# Side-chain changes in an antibody Fv against a Paenibacillus oxidase-family protein

The target is a pyridoxamine 5'-phosphate oxidase family protein from Paenibacillus: MDYVQGFKEIMEVSGHLALATSADNKPNVRVMSHFYDADQGIVYVSTFKQSPKTAEFAANDKIAFTTLPEAATGRLVRVTDATVKKSEHSVYDLEAGFTKNNPSFAFTLKEAGPMFEVYEFHFNEAIVTMGHMQMETITL

The starting antibody Fv is: VH: QVQLQESGPGLVKPSQTLSLTCSFSGFLFDEEFSVLGWIRQPSGKGLEWLAHIILDHFPHYNPSLKSRLTISKDTSKNQVSLKITSVTAADTAVYFCAHTDLNFLDDNYWGQGTLVTVSS VL: DIQMTQSTSSLSASVGDRVTITCRASQSGDLLLNWYQQKPGKAVKLLIYYTDKLASGVPSRFSGSGSGTDYTLTISSLQQEDFATYFCQQMSLSSLTFGQGTKLEIK

Binder residues carry H: (heavy chain) or L: (light chain), and target residues have no prefix. Numbering is sequential along each chain. All structures and binding outcomes here are computer predictions, not measurements.

The site spans strands, helices and a loop. At the start, CDR-H1 and CDR-H2 gather around Phe48, with H:Glu32 hydrogen bonding to Thr47 and Ser51 and pairing with Lys53. CDR-H3 reaches His16 and Ser33, while the light chain rests against the helix bearing Phe107.

1. L:p.Tyr50Trp leaves predicted affinity about the same. The CDR-L2 tyrosine only grazes Pro103 and Ala106, whereas tryptophan lies against Ser104. The larger ring finds a contact without evident benefit, so the starting design stays.

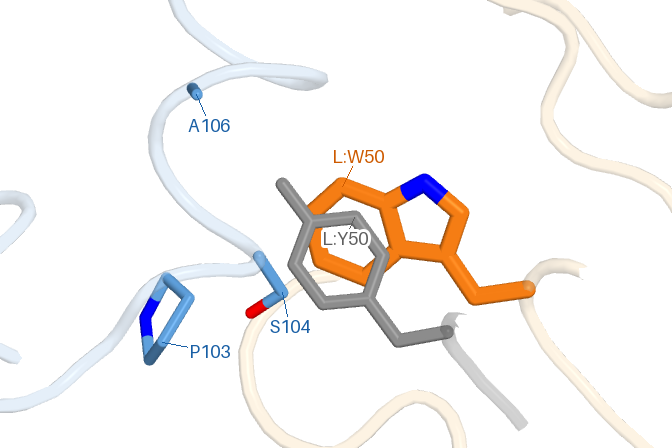
L:p.Tyr50Trp, with the old side chain gray, the new one orange and target residues Pro103, Ser104 and Ala106 blue. Here and below, any dashes link polar atoms that lie close in one sampled model; some don't hold up in repeat predictions, and the text doesn't count them.

2. H:p.His57Gly + H:p.Asn103Val + L:p.Leu96Thr ranks about level with the start. Glycine gives up the histidine's contact with Phe48. Valine trades His16 and Ser33 for contact with Asn102 and a backbone hydrogen bond to Ser104, and L:96 remains outside the interface. The pose shifts, and new contacts, including an H:Asp56 salt bridge to Lys53, may offset the losses. The changes are not kept.

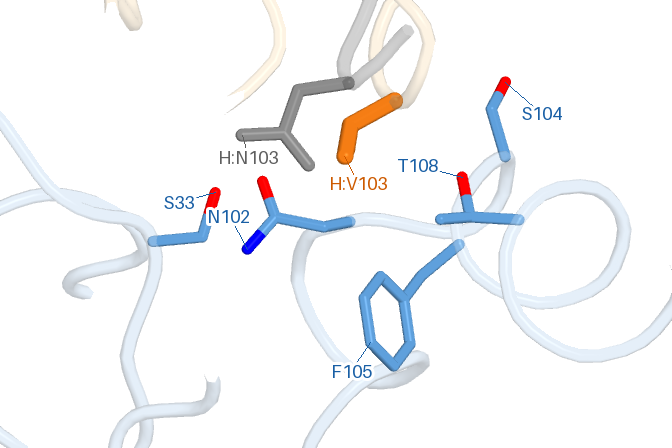
H:p.Asn103Val near Ser33, Asn102 and Ser104, with the old binder laid onto the new pose.

3. With H:p.Asp56Arg, the modelled interaction gets stronger. The CDR-H2 aspartate has no lasting target contact, but arginine hydrogen bonds to the backbone of Gln50. A long hydrogen-bond donor plausibly suits this loop because it can reach a carbonyl that a short acid cannot use. This becomes the best design so far.

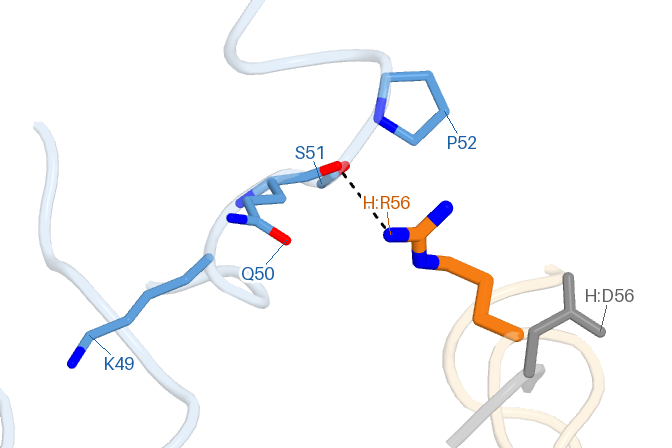
H:p.Asp56Arg beside the target segment from Lys49 to Pro52.

4. H:p.Phe33Met + H:p.Leu102Tyr is predicted to impair binding. Methionine touches Phe48 and Phe116 just as phenylalanine does, and tyrosine keeps the leucine's backbone hydrogen bond to Thr108 while adding packing there. These contacts do not explain the decline, although a flexible methionine may fit two aromatic neighbours less well than a ring does. Both changes are dropped.

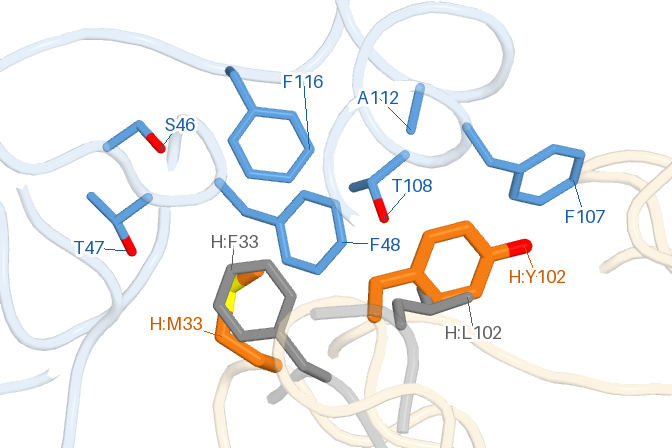
H:p.Phe33Met + H:p.Leu102Tyr among Phe48, Phe107, Thr108 and Phe116.

5. For H:p.Phe29Tyr + H:p.Asn103Val + H:p.Phe104Asn, computed binding goes up sharply. H:Tyr29 retains Val31 and adds His16, while the backbone pairing with Val31 passes to H:Asp30. H:Val103 preserves a backbone hydrogen bond to Asn102 and gains hydrophobic contact with Phe116. H:Asn104 hydrogen bonds to His16, which phenylalanine only leans on. Elsewhere, H:Phe33 gains Thr47 and H:Leu102 gains Phe48, though H:Arg56 loses its bond to Gln50. CDR-H3 seems to match its polar and nonpolar partners better, but no single change can take the credit. All three are carried forward.

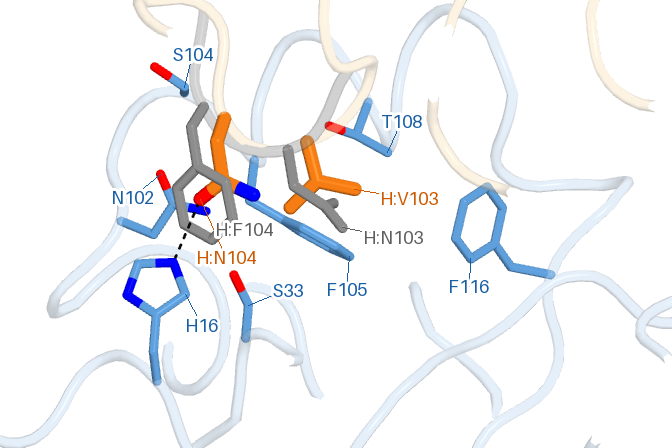
H:p.Asn103Val + H:p.Phe104Asn with His16, Ser33, Asn102 and Phe116.

6. H:p.Tyr29Asp + H:p.Val103Gln + H:p.Leu105Val ranks far lower. In the best design so far, H:Tyr29 covers His16 and Val31, H:Val103 meets Phe116, and H:Leu105 lies against Ser104 and Phe107. The variant cannot be placed reliably, so its contacts are unknown. Making two packing residues more polar and shortening a third probably costs hydrophobic burial. The set is discarded.

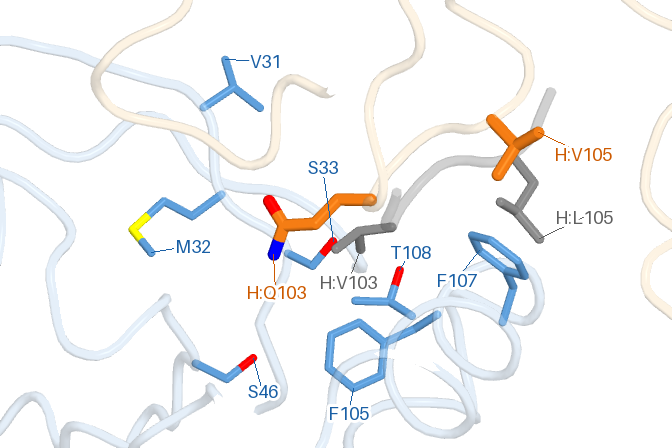
H:p.Val103Gln + H:p.Leu105Val with Val31, Ser33, Phe105 and Phe107.

7. H:p.Leu36Ile makes little difference to computed binding. Neither isomer holds a contact with the target, which fits a neutral result, and leucine stays.

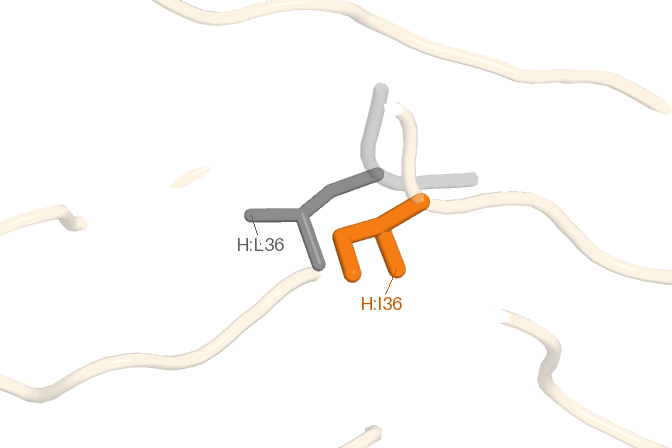
H:p.Leu36Ile, with no target residue near enough to draw.

8. With H:p.Phe58Asp + H:p.Asn104Leu + L:p.Met91Pro, predicted affinity is much lower. Aspartate loses the ring's contact with Met115, and leucine still touches His16 but cannot hydrogen bond through its side chain. Proline sits more fully against Phe107 than methionine does. Despite gains at Pro52 and Pro103, CDR-H1 loses packing against His16 and Thr47 and its backbone pairing with Val31. The heavy-chain losses likely dominate, and nothing is kept.

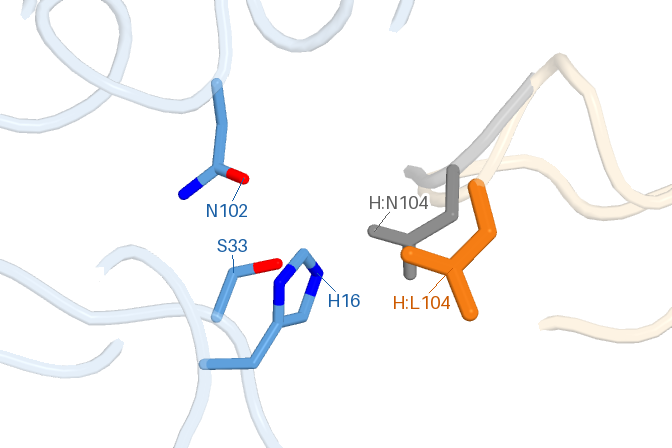
H:p.Asn104Leu beside His16, Ser33 and Asn102.

9. H:p.Tyr29Gly + H:p.Asp30Ser makes the modelled interaction far weaker. Beforehand, the tyrosine covers His16 and Val31, while the aspartate touches Arg30, pairs backbones with Val31 and forms a salt bridge with Lys53. No dependable pose emerges afterwards. Losing the ring and the charge, with added flexibility from glycine, may unseat CDR-H1. The pair is rejected.

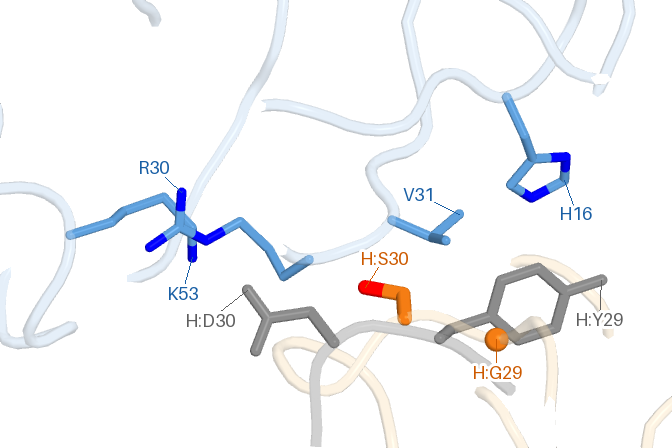
H:p.Tyr29Gly + H:p.Asp30Ser with His16, Arg30, Val31 and Lys53.

10. For H:p.Glu32Tyr + H:p.Ile54Tyr + L:p.Tyr49Glu, computed binding goes down steeply. Before the change, H:Glu32 bonds to Ser51 and Lys53, both it and H:Ile54 contact Phe48, and framework L:Tyr49 skims Ser104. The variant's placement is too uncertain to read. Two tyrosines might crowd Phe48, and neither can replace the salt bridge. The best design so far stands.

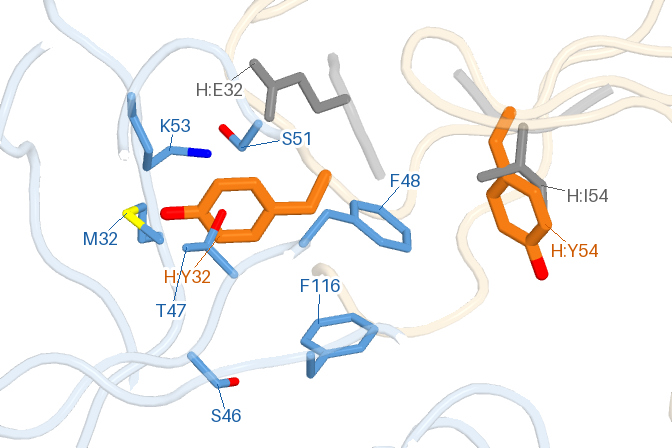
H:p.Glu32Tyr + H:p.Ile54Tyr laid onto the earlier design's pose, near Phe48, Ser51 and Lys53.

11. L:p.Lys53Leu + L:p.Met91Tyr is predicted to improve binding. L:Lys53 rests against Pro103, whereas leucine only brushes Pro103 and Ser104. Tyrosine turns the methionine's marginal contact with Phe107 into full packing. Contacts also form from H:Arg56 to Pro52, L:Asp30 to Lys110 and L:Tyr49 to Ser104, while H:Leu102 leaves Phe107 and Phe116. Aromatic pairing is an attractive explanation, but the two changes are not separated. Both enter the best design so far.

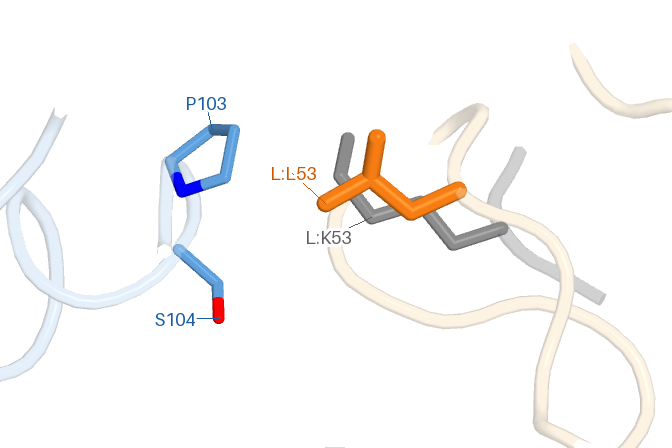
L:p.Lys53Leu next to Pro103 and Ser104.

12. After H:p.Ile54Leu, predicted affinity is essentially unchanged. Both side chains meet Phe48, suggesting that either aliphatic shape serves. H:Leu102 loses its packing against Thr108 at no clear cost. Isoleucine is retained.

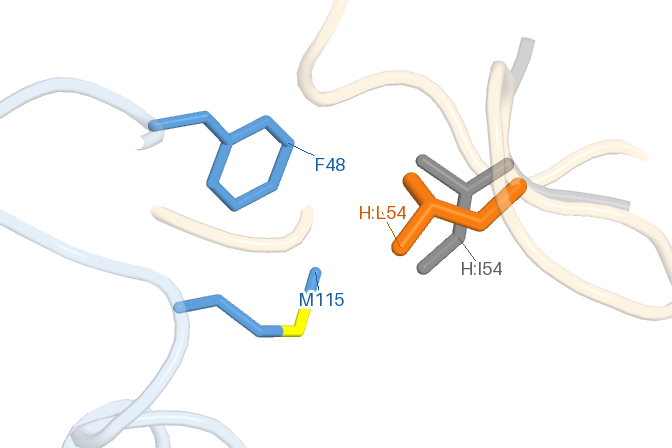
H:p.Ile54Leu beside Phe48 and Met115.

13. H:p.Glu32Asp + H:p.Ile54Leu + L:p.Gly29Ile ranks lower. Aspartate keeps Phe48, Ser51 and Lys53 but loses the hydrogen bond to Thr47. H:Leu54 still meets Phe48, and L:29 has no stable contact in either form. Nearby, L:Asp30 no longer lies against Lys110, nor L:Tyr50 against Phe107. Since H:p.Ile54Leu alone is neutral, the shorter acid or a disturbed CDR-L1 is the likelier cause. None is adopted.

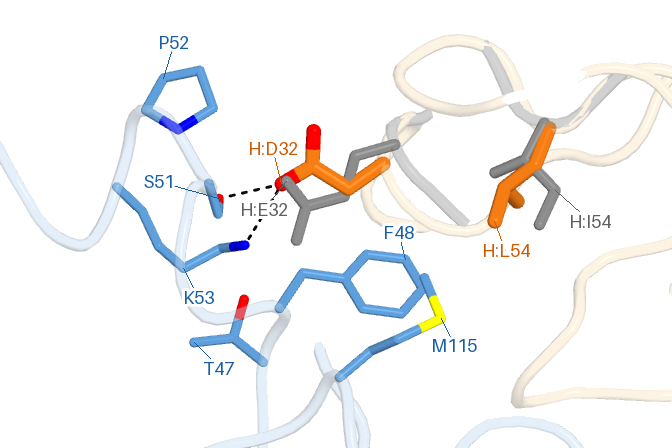
H:p.Glu32Asp + H:p.Ile54Leu with Thr47, Phe48, Ser51 and Lys53.

14. With H:p.His60Tyr, the modelled interaction holds about steady. Neither ring engages the target from this CDR-H2 position, and histidine remains.

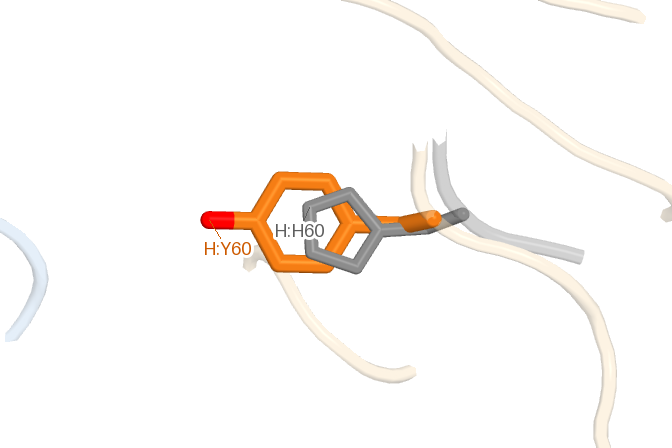
H:p.His60Tyr, with no target residue within drawing distance.

15. H:p.Tyr29Phe + H:p.Ile54Leu + H:p.His57Gly ranks alongside the best design so far. Phenylalanine keeps His16 and Val31, leucine keeps Phe48, and glycine gives up Phe48 and Met115. H:Arg56 moves from Pro52 to Phe48 and the Gln50 backbone, perhaps compensating. H:Asp30 loses its backbone pairing with Val31, and L:Leu93 its packing against Glu111. The tyrosine hydroxyl and histidine ring appear dispensable in this combination, which is not carried forward.

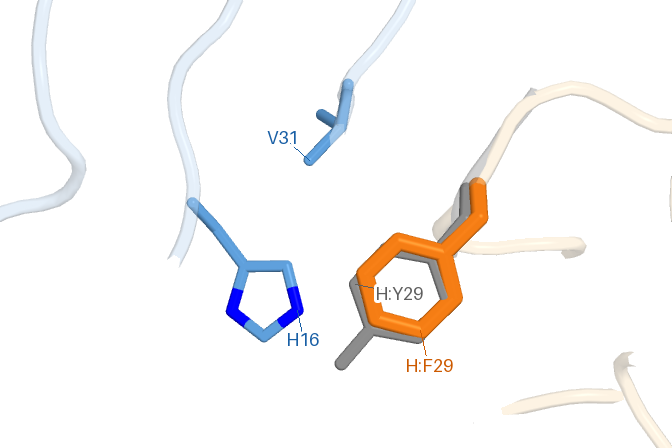
H:p.Tyr29Phe beside His16 and Val31.

Design 11 is the best overall and ranks far higher than the start. It carries H:p.Phe29Tyr + H:p.Asp56Arg + H:p.Asn103Val + H:p.Phe104Asn + L:p.Lys53Leu + L:p.Met91Tyr.

Its sequence is: VH: QVQLQESGPGLVKPSQTLSLTCSFSGFLYDEEFSVLGWIRQPSGKGLEWLAHIILRHFPHYNPSLKSRLTISKDTSKNQVSLKITSVTAADTAVYFCAHTDLVNLDDNYWGQGTLVTVSS VL: DIQMTQSTSSLSASVGDRVTITCRASQSGDLLLNWYQQKPGKAVKLLIYYTDLLASGVPSRFSGSGSGTDYTLTISSLQQEDFATYFCQQYSLSSLTFGQGTKLEIK

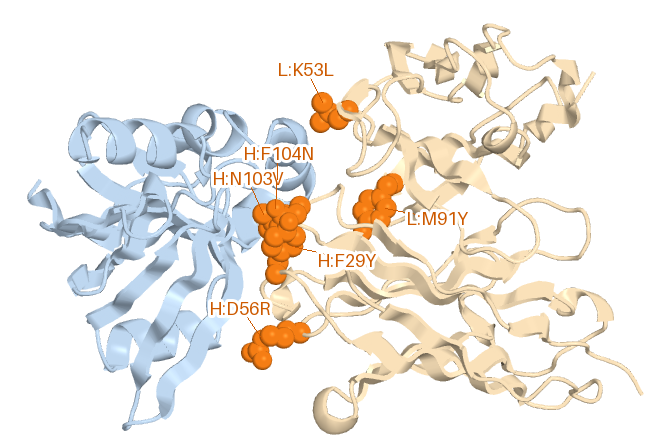
The whole final complex, with the target pale blue, the binder pale orange and side chains that differ from the start as orange spheres.

Against this target, the predictions favor nonpolar cover for the exposed phenylalanines. That means an aromatic H:33 against Phe48 and Phe116, an aliphatic H:54 and H:Leu102 at Phe48, and H:Val103 against Phe105 and Phe116. Around Phe107 they favor leucines and rings: H:Leu105, L:Leu32, L:Tyr50 and L:Tyr91.

They also favor a ring at H:29 over His16 and Val31, flanked by well-placed polar groups. H:Asn104 bonds to His16 and Ser33, H:Asp30 and H:Glu32 pair with Lys53, and the glutamate also reaches Thr47 and Ser51. Arginine at H:56 is the only gain isolated by a single change, so most of these preferences are inferred from combinations and contacts.

The predictions disfavor combinations that strip CDR-H1 of its rings or acids, put polar residues in packing positions, or make H:104 hydrophobic. Conservative changes away from the interface, as at H:36 and H:60, offer no predicted gain.